The target is UPF0235 protein A4S15_08215 from Rhizobiales bacterium UBA3134.

Target sequence: MQNAWNVTADGVRLAVRLTPKADRDAIGGIIAGDGGHMQKVRVRAAPEDGKANDALLRLLAEALALPRRCFDLAQGASSRRKLVDIAGDPPAILSALEHLKVPRS

Starting minibinder sequence: MSEEEIRRRFIRRMRKALRILQRFIEMYLERARRGLSPEEEEFFRRQLENIREIFRRNIERFRRERRAARRQ

Computed backbone of the complex, before any changes:
């Protein structure tokens, strides 16, 4: 089991490797990075003017079935390595994250 | 800020931290029934330490706020 998130006082912080200008929006697998594991995410949106960042947060909200307002970019506005804060009810966030790490056959 | 409000905020923060801890214990026990890999053990250990730090910070904040309120 490989996980790209850590518990915080207000919820969870998820480490993301973002690829902008991709052929489709998708949540991929977990990869190892310098500071730990990261969730791969691809978005069609361009990197300019925060468009890719906004698309990232919207895609995560849809995938986790949590309100968009729960998601905020904590670090990495100009980096492909990002930290996303997910705020809200702890049991709901943890359950949603377990669905993300289930392997797709 | 009144001492009542300080106490109310502390209780709210502690209840939230307790719910997170309870969820993690449940996850740990479920995985342990099937056996934990060394990687899984390290992951759970790291999260438990993060939760411990949340409790520590909540207690420190409560003490600071109470001291400040009592000086006024």

All structures and binding outcomes here are computer predictions, not measurements.

## Trial 1: E39K/E40R

Problem: What happens when E39K/E40R reverses two charges on the binder's second helix?

Solution: The variant ranks worse than the starting design, which remains the running best. Binder E39 originally hydrogen-bonds to target H37, and binder E40 rests against target M1. The variant cannot be placed reliably, so its contacts are unknown. Lysine cannot accept a hydrogen bond as glutamate can, which may matter, but either substitution could be responsible.

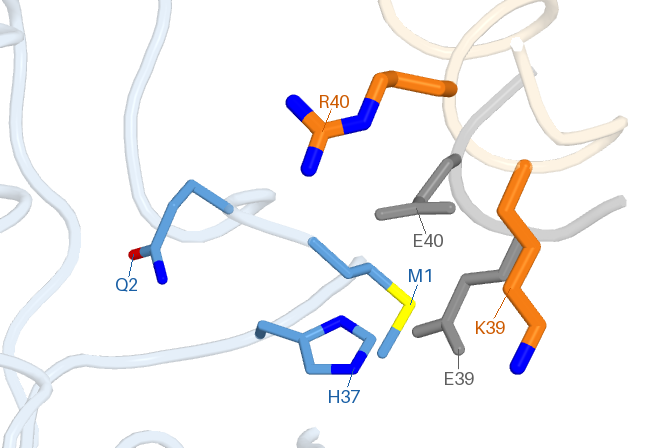
E39K/E40R near target M1, Q2 and H37, with old side chains gray, new ones orange and target residues blue. These views use one predicted model apiece and draw its polar contacts as dashes; the discussion ignores those that don't recur across predictions.

## Trial 2: K16E

Problem: How does K16E fare on the binder's first helix?

Solution: It is predicted to be harmful and is dropped. Binder K16 forms a salt bridge with target D10 and lies against target P90. No dependable pose emerges with glutamate, but a likely explanation is that it puts a negative charge beside D10, turning attraction into repulsion.

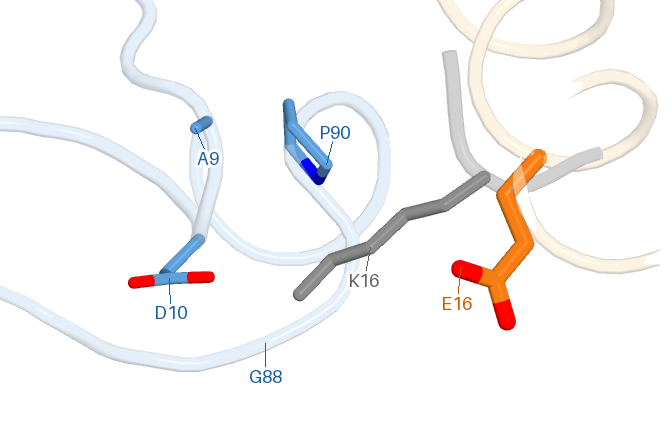
K16E with target A9, D10, G88 and P90.

## Trial 3: I20V/Q47R

Problem: What does I20V/Q47R, one substitution on each helix, do?

Solution: The pair ranks far worse, and the running best stands. Binder I20 touches target P90, while binder Q47 hydrogen-bonds to target N6 and the backbone of V7. Valine has less reach than isoleucine, and arginine may be too long to reproduce the bonds of glutamine's amide. With the variant's placement uncertain, both explanations are tentative.

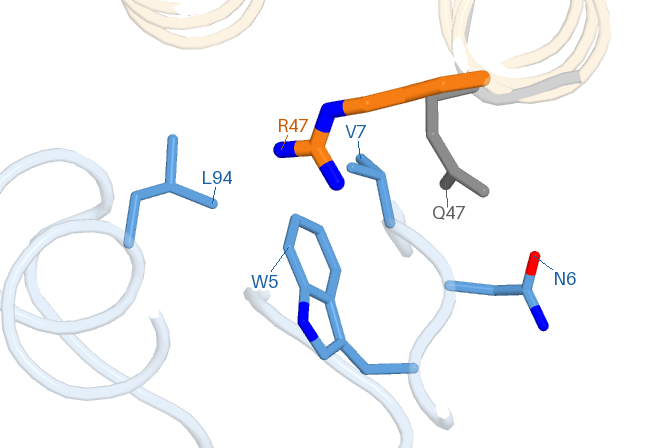
Q47R, overlaid on the earlier design's pose, with target W5, N6, V7 and L94.

## Trial 4: E39R/I54W

Problem: How does the second helix respond to E39R/I54W?

Solution: This combination is computed to be strongly unfavorable and is discarded. It replaces the glutamate that bonds to target H37 and the isoleucine that sits against target T8 and A9. A bulky tryptophan might crowd that loop, though the model finds no convincing arrangement in which to check this.

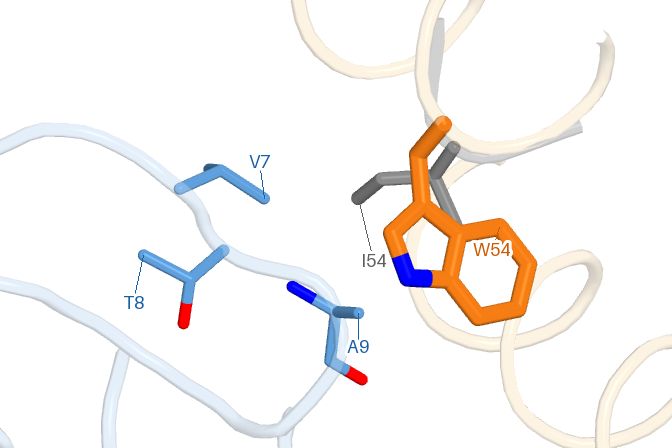
I54W, overlaid on the earlier design's pose, with target V7, T8 and A9.

## Trial 5: E39N/I54L

Problem: What about E39N/I54L at the same positions?

Solution: It also ranks far worse, leaving the starting design in place. The variant has no trustworthy pose. Asparagine is shorter than glutamate and may not reach target H37, while leucine branches differently from isoleucine and may fit target T8 and A9 less well. The two effects cannot be separated.

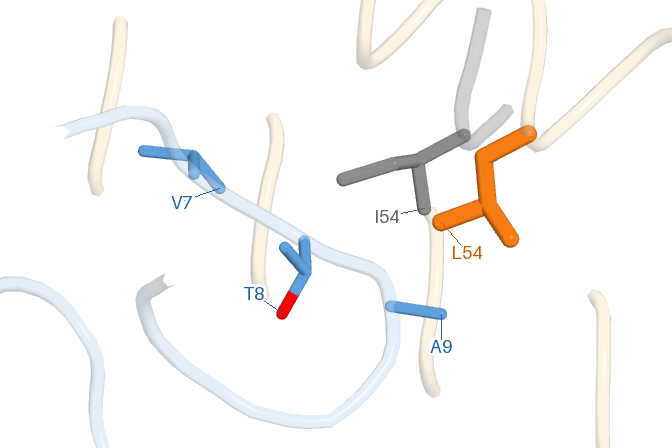
I54L with target V7, T8 and A9.

## Trial 6: K16F/R19K

Problem: Where does K16F/R19K, on the first helix, stand against the running best?

Solution: It ranks better and becomes the running best. Binder F16 gives up lysine's salt bridge to target D10 but spreads its ring over target A9, D10, G11 and P90. Binder K19 forms a salt bridge with target D89, where R19 had no lasting contact. Elsewhere, binder R23 pairs with target E98. Broader packing and new charge pairs plausibly outweigh the lost bridge, though neither substitution can claim the gain alone.

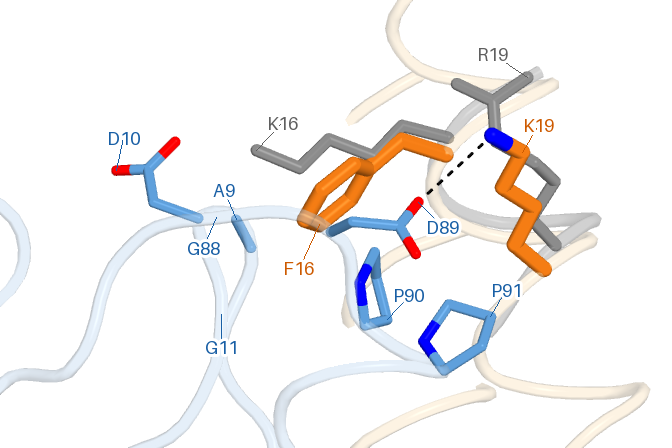
K16F/R19K with target A9, D10, G11, G88, D89, P90 and P91.

## Trial 7: F24V

Problem: What is the effect of F24V, a smaller side chain on the first helix?

Solution: F24V is predicted to be helpful and is carried forward. Binder F24 touches target W5 and V7 in the starting design, but has no persistent target contact in the running best. Valine only grazes target V7 and L94. Binder R31 gains a hydrogen bond to target N3, while binder R23 loses its bridge to target E98 and binder N50 leaves target V7. Removing bulk may let the helices settle differently, since valine's own contacts hardly explain the gain.

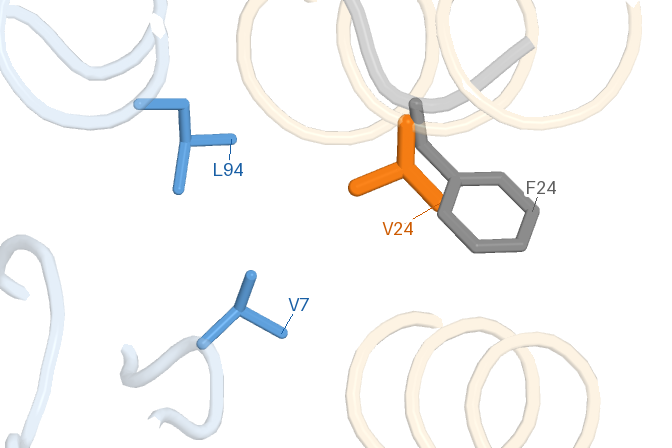
F24V with target V7 and L94.

## Trial 8: R31D/I54L

Problem: How does R31D/I54L compare with the running best?

Solution: It ranks far worse and is not kept. Binder R31 hydrogen-bonds to target N3 and forms a salt bridge with target E98, despite lying near the positive target K101. The short, acidic D31 holds neither partner. Binder L54 keeps target A9 but loses T8, and binder F16 slips off target G88. Losses on both helices probably contribute.

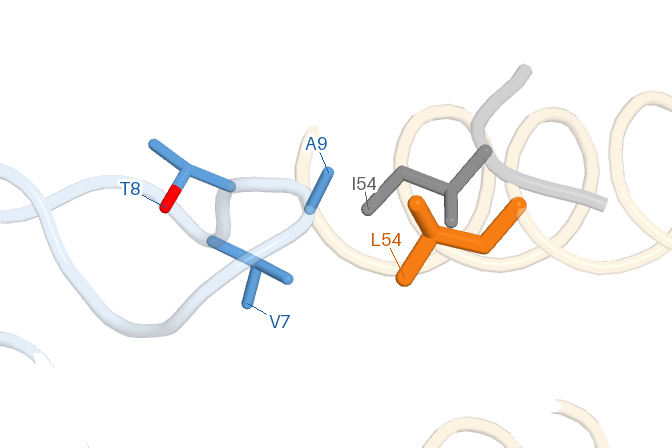
I54L with target V7, T8 and A9.

## Trial 9: R23N/M27Q

Problem: What follows from R23N/M27Q, which places two amides on the first helix?

Solution: The pair is predicted to be very harmful, so the running best is unchanged. Binder R23 lies along target P91 and L94 and hydrogen-bonds to S95, while binder M27 nestles against target W5, L94 and E98. The new contacts cannot be read with confidence, but polar amides seem poorly suited to this largely hydrophobic surface.

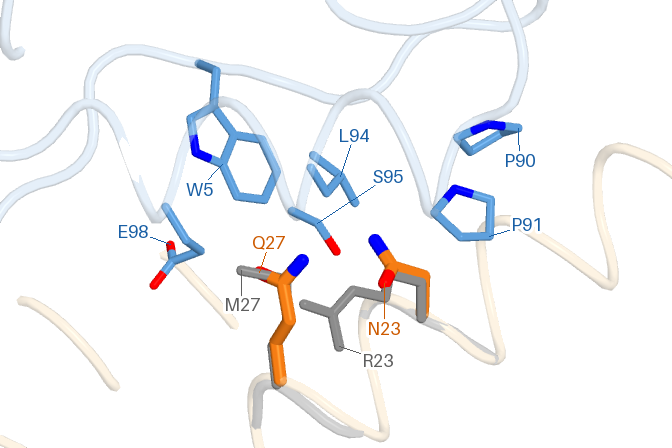
R23N/M27Q, overlaid on the earlier design's pose, with target W5, P90, P91, L94, S95 and E98.

## Trial 10: M27L/E40D

Problem: Do the conservative substitutions M27L/E40D change the ranking?

Solution: Together they are computed to be favorable, and both join the running best. Binder L27 retains methionine's contacts with target W5, L94 and E98. Binder D40 brushes target N3, where E40 brushed M1. New hydrogen bonds link binder E30 to target H99 and binder Q47 to the backbone of target W5. Leucine keeps the patch hydrophobic with a less flexible side chain, which may help, but its share of the gain is unknown.

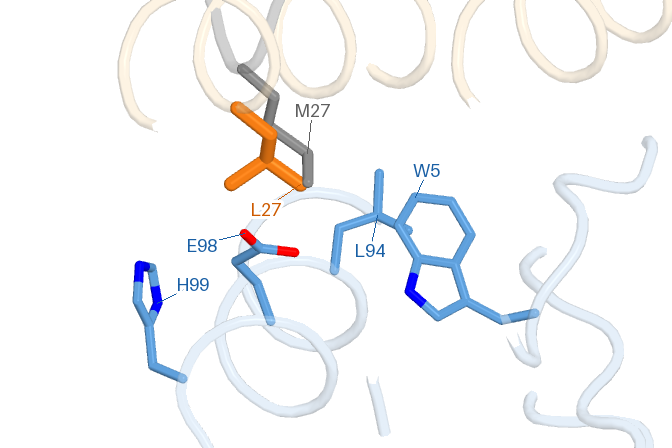
M27L with target W5, L94, E98 and H99.

## Trial 11: V24Y/I51R

Problem: How do the larger side chains of V24Y/I51R fare?

Solution: They rank far worse and are set aside. Binder V24 lightly touches target V7 and L94, and binder I51 rests on target V7. The variant's position is unresolved. Tyrosine restores the bulk whose removal helped earlier, and arginine brings a charge to a hydrophobic contact, so either could disturb the fit around V7.

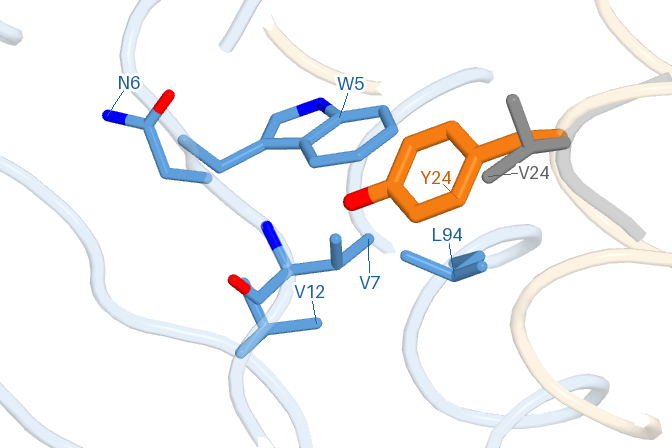
V24Y, overlaid on the earlier design's pose, with target W5, N6, V7, V12 and L94.

## Trial 12: K19R/D40E

Problem: What happens when K19R/D40E restores two original residues?

Solution: The reversal is computed to be unfavorable, so K19 and D40 stay. Binder R19 keeps the salt bridge to target D89 but lacks lysine's contact with target P90. Binder E40 shifts from target N3 to M1. Binder R31 also reaches target M1 and binder E39 engages target H37, while binder F16 loses target G11 and binder E30 loses its bond to target H99. These mixed changes offer no clear cause.

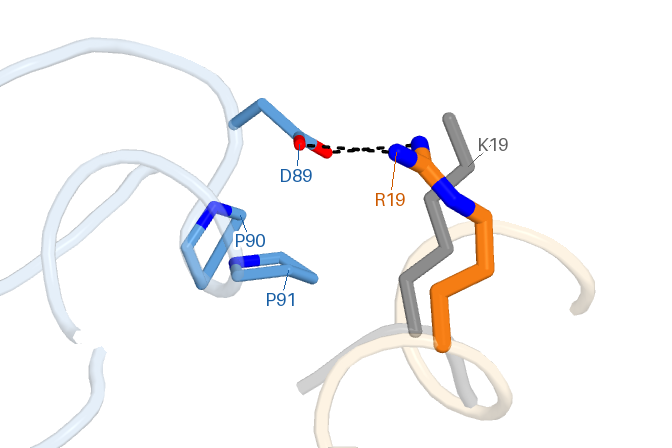
K19R with target D89, P90 and P91.

## Trial 13: F16L/E30Q

Problem: What does F16L/E30Q do on the first helix?

Solution: It ranks worse and is not adopted. Binder F16 covers target A9, D10, G11 and P90, whereas L16 reaches only P90. Binder Q30 merely skims target H99, to which E30 hydrogen-bonds, and binder K19 loses its bridge to target D89. Leucine appears too small to replace the flat ring, although E30Q may also contribute.

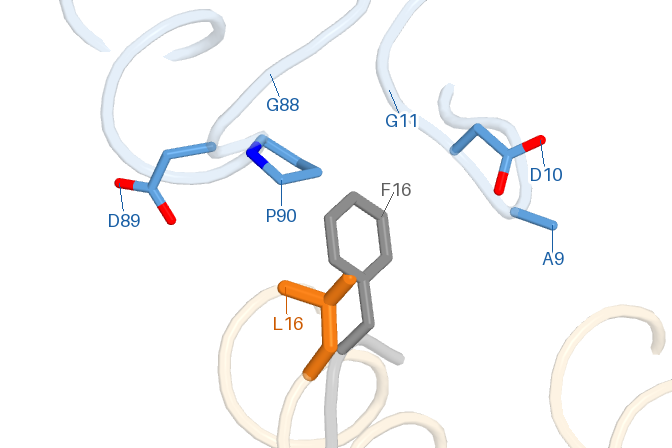
F16L with target A9, D10, G11, G88, D89 and P90.

## Trial 14: I20P/R46Y

Problem: What is the outcome of I20P/R46Y?

Solution: The prediction is that it is very harmful, and the running best holds. Binder I20 spans target V7 and P90, and binder R46 hydrogen-bonds to target N6. No reliable complex is modelled for the variant. Proline lacks the backbone NH that a helix needs and may distort the first helix, while tyrosine may miss the bond to N6.

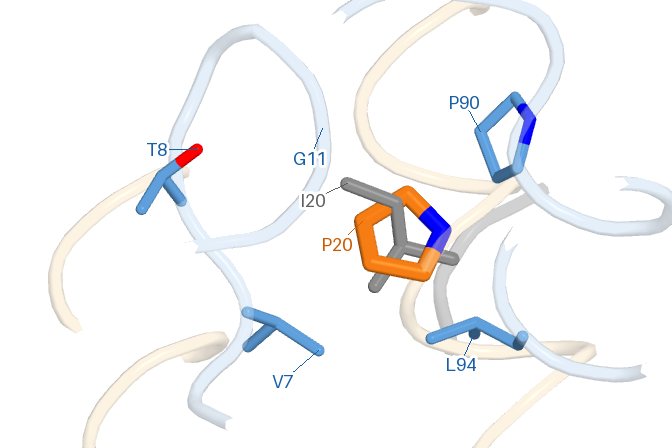
I20P, overlaid on the earlier design's pose, with target V7, T8, G11, P90 and L94.

## Trial 15: I51V/I54K

Problem: How does I51V/I54K, replacing two isoleucines on the second helix, rank?

Solution: It ranks far worse, and both isoleucines are retained. Binder I51 and I54 together cover target V7, T8 and A9. The variant's pose is too uncertain to interpret, but shortening one side chain and charging the other probably erodes this nonpolar packing.

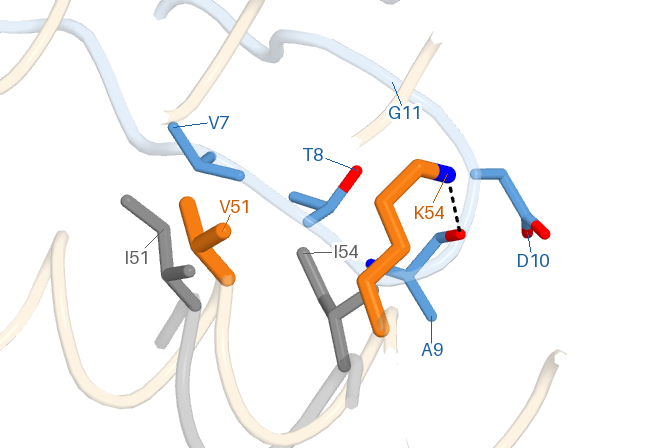
I51V/I54K with target V7, T8, A9, D10 and G11.

## Trial 16: E30K

Problem: What does the charge reversal E30K do by itself?

Solution: It is predicted to be harmless, ranking about level with the running best, which keeps E30. Lysine abandons the hydrogen bond to target H99 and finds no stable partner, and binder R23 loses its bond to target S95. Both bonds therefore seem dispensable, which suggests that F16L is the likelier source of the decline in trial 13.

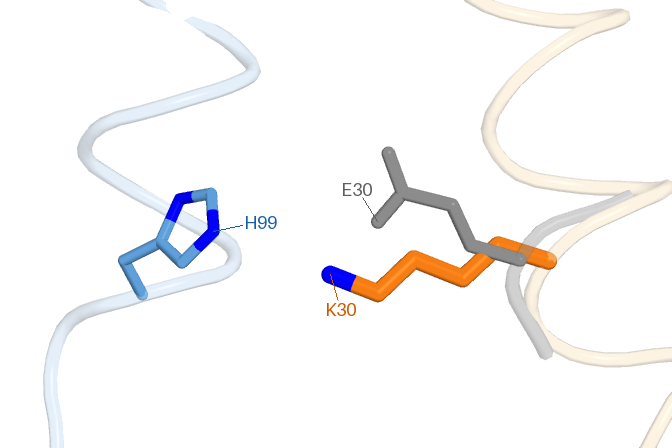
E30K with target H99.

## Trial 17: R23A/E42R

Problem: What comes of R23A/E42R, which removes one arginine and adds another?

Solution: The pair ranks better and becomes the running best. Binder R23 contacts target P91, L94 and S95, whereas the small A23 tucks against target P90 and P91. Binder position 42 makes no sustained target contact before or after. Binder E39 regains packing and a hydrogen bond with target H37, while binder F16 loses target G11. Alanine may suit the proline rings and stabilize the helix, but an indirect effect of E42R cannot be excluded.

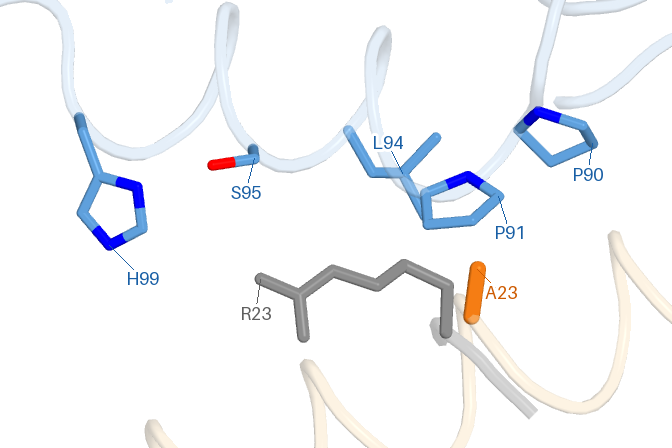
R23A with target P90, P91, L94, S95 and H99.

## What the target wants

The best design overall carries K16F/R19K/R23A/F24V/M27L/E40D/E42R. It ranks far better than the starting design, and its interface is predicted with confidence.

Final sequence: MSEEEIRRRFIRRMRFALKILQAVIELYLERARRGLSPEDERFFRRQLENIREIFRRNIERFRRERRAARRQ

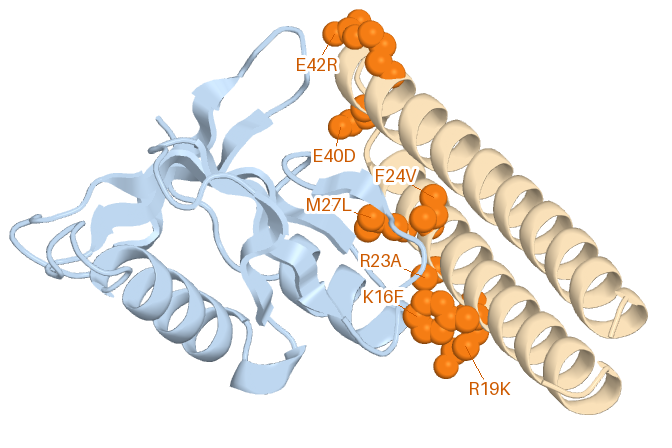
The whole final complex, with the target pale blue, the binder pale orange and side chains that differ from the start as orange spheres.

On the binder's first helix, the predictions favor nonpolar side chains of well-matched size. These are an aromatic ring at 16 over target A9, D10, G88 and P90, isoleucine at 20 against target V7 and P90, alanine at 23 by the target's prolines, a small valine at 24, and leucine at 27 against target W5 and E98. Positive charges flank them, with binder K19 meeting target D89 and binder R31 and R34 meeting target E98. Position 30 tolerates either charge.

On the second helix, the favored design keeps binder F43 against target N3 and W5, and binder I51 and I54 along target V7 to A9. Hydrogen bonds run from binder E39 and D40 to target N3, from binder E39 to target H37, and from binder R46 and Q47 to target N6, with Q47 also bonding to the backbone of target V7.

The predictions argue against an acid at binder position 16 and a large ring at 24. Less certainly, because these substitutions come in pairs, they disfavor an acid at 31, proline at 20, amides at 23 and 27, and replacing binder E39, R46, Q47, I51 or I54.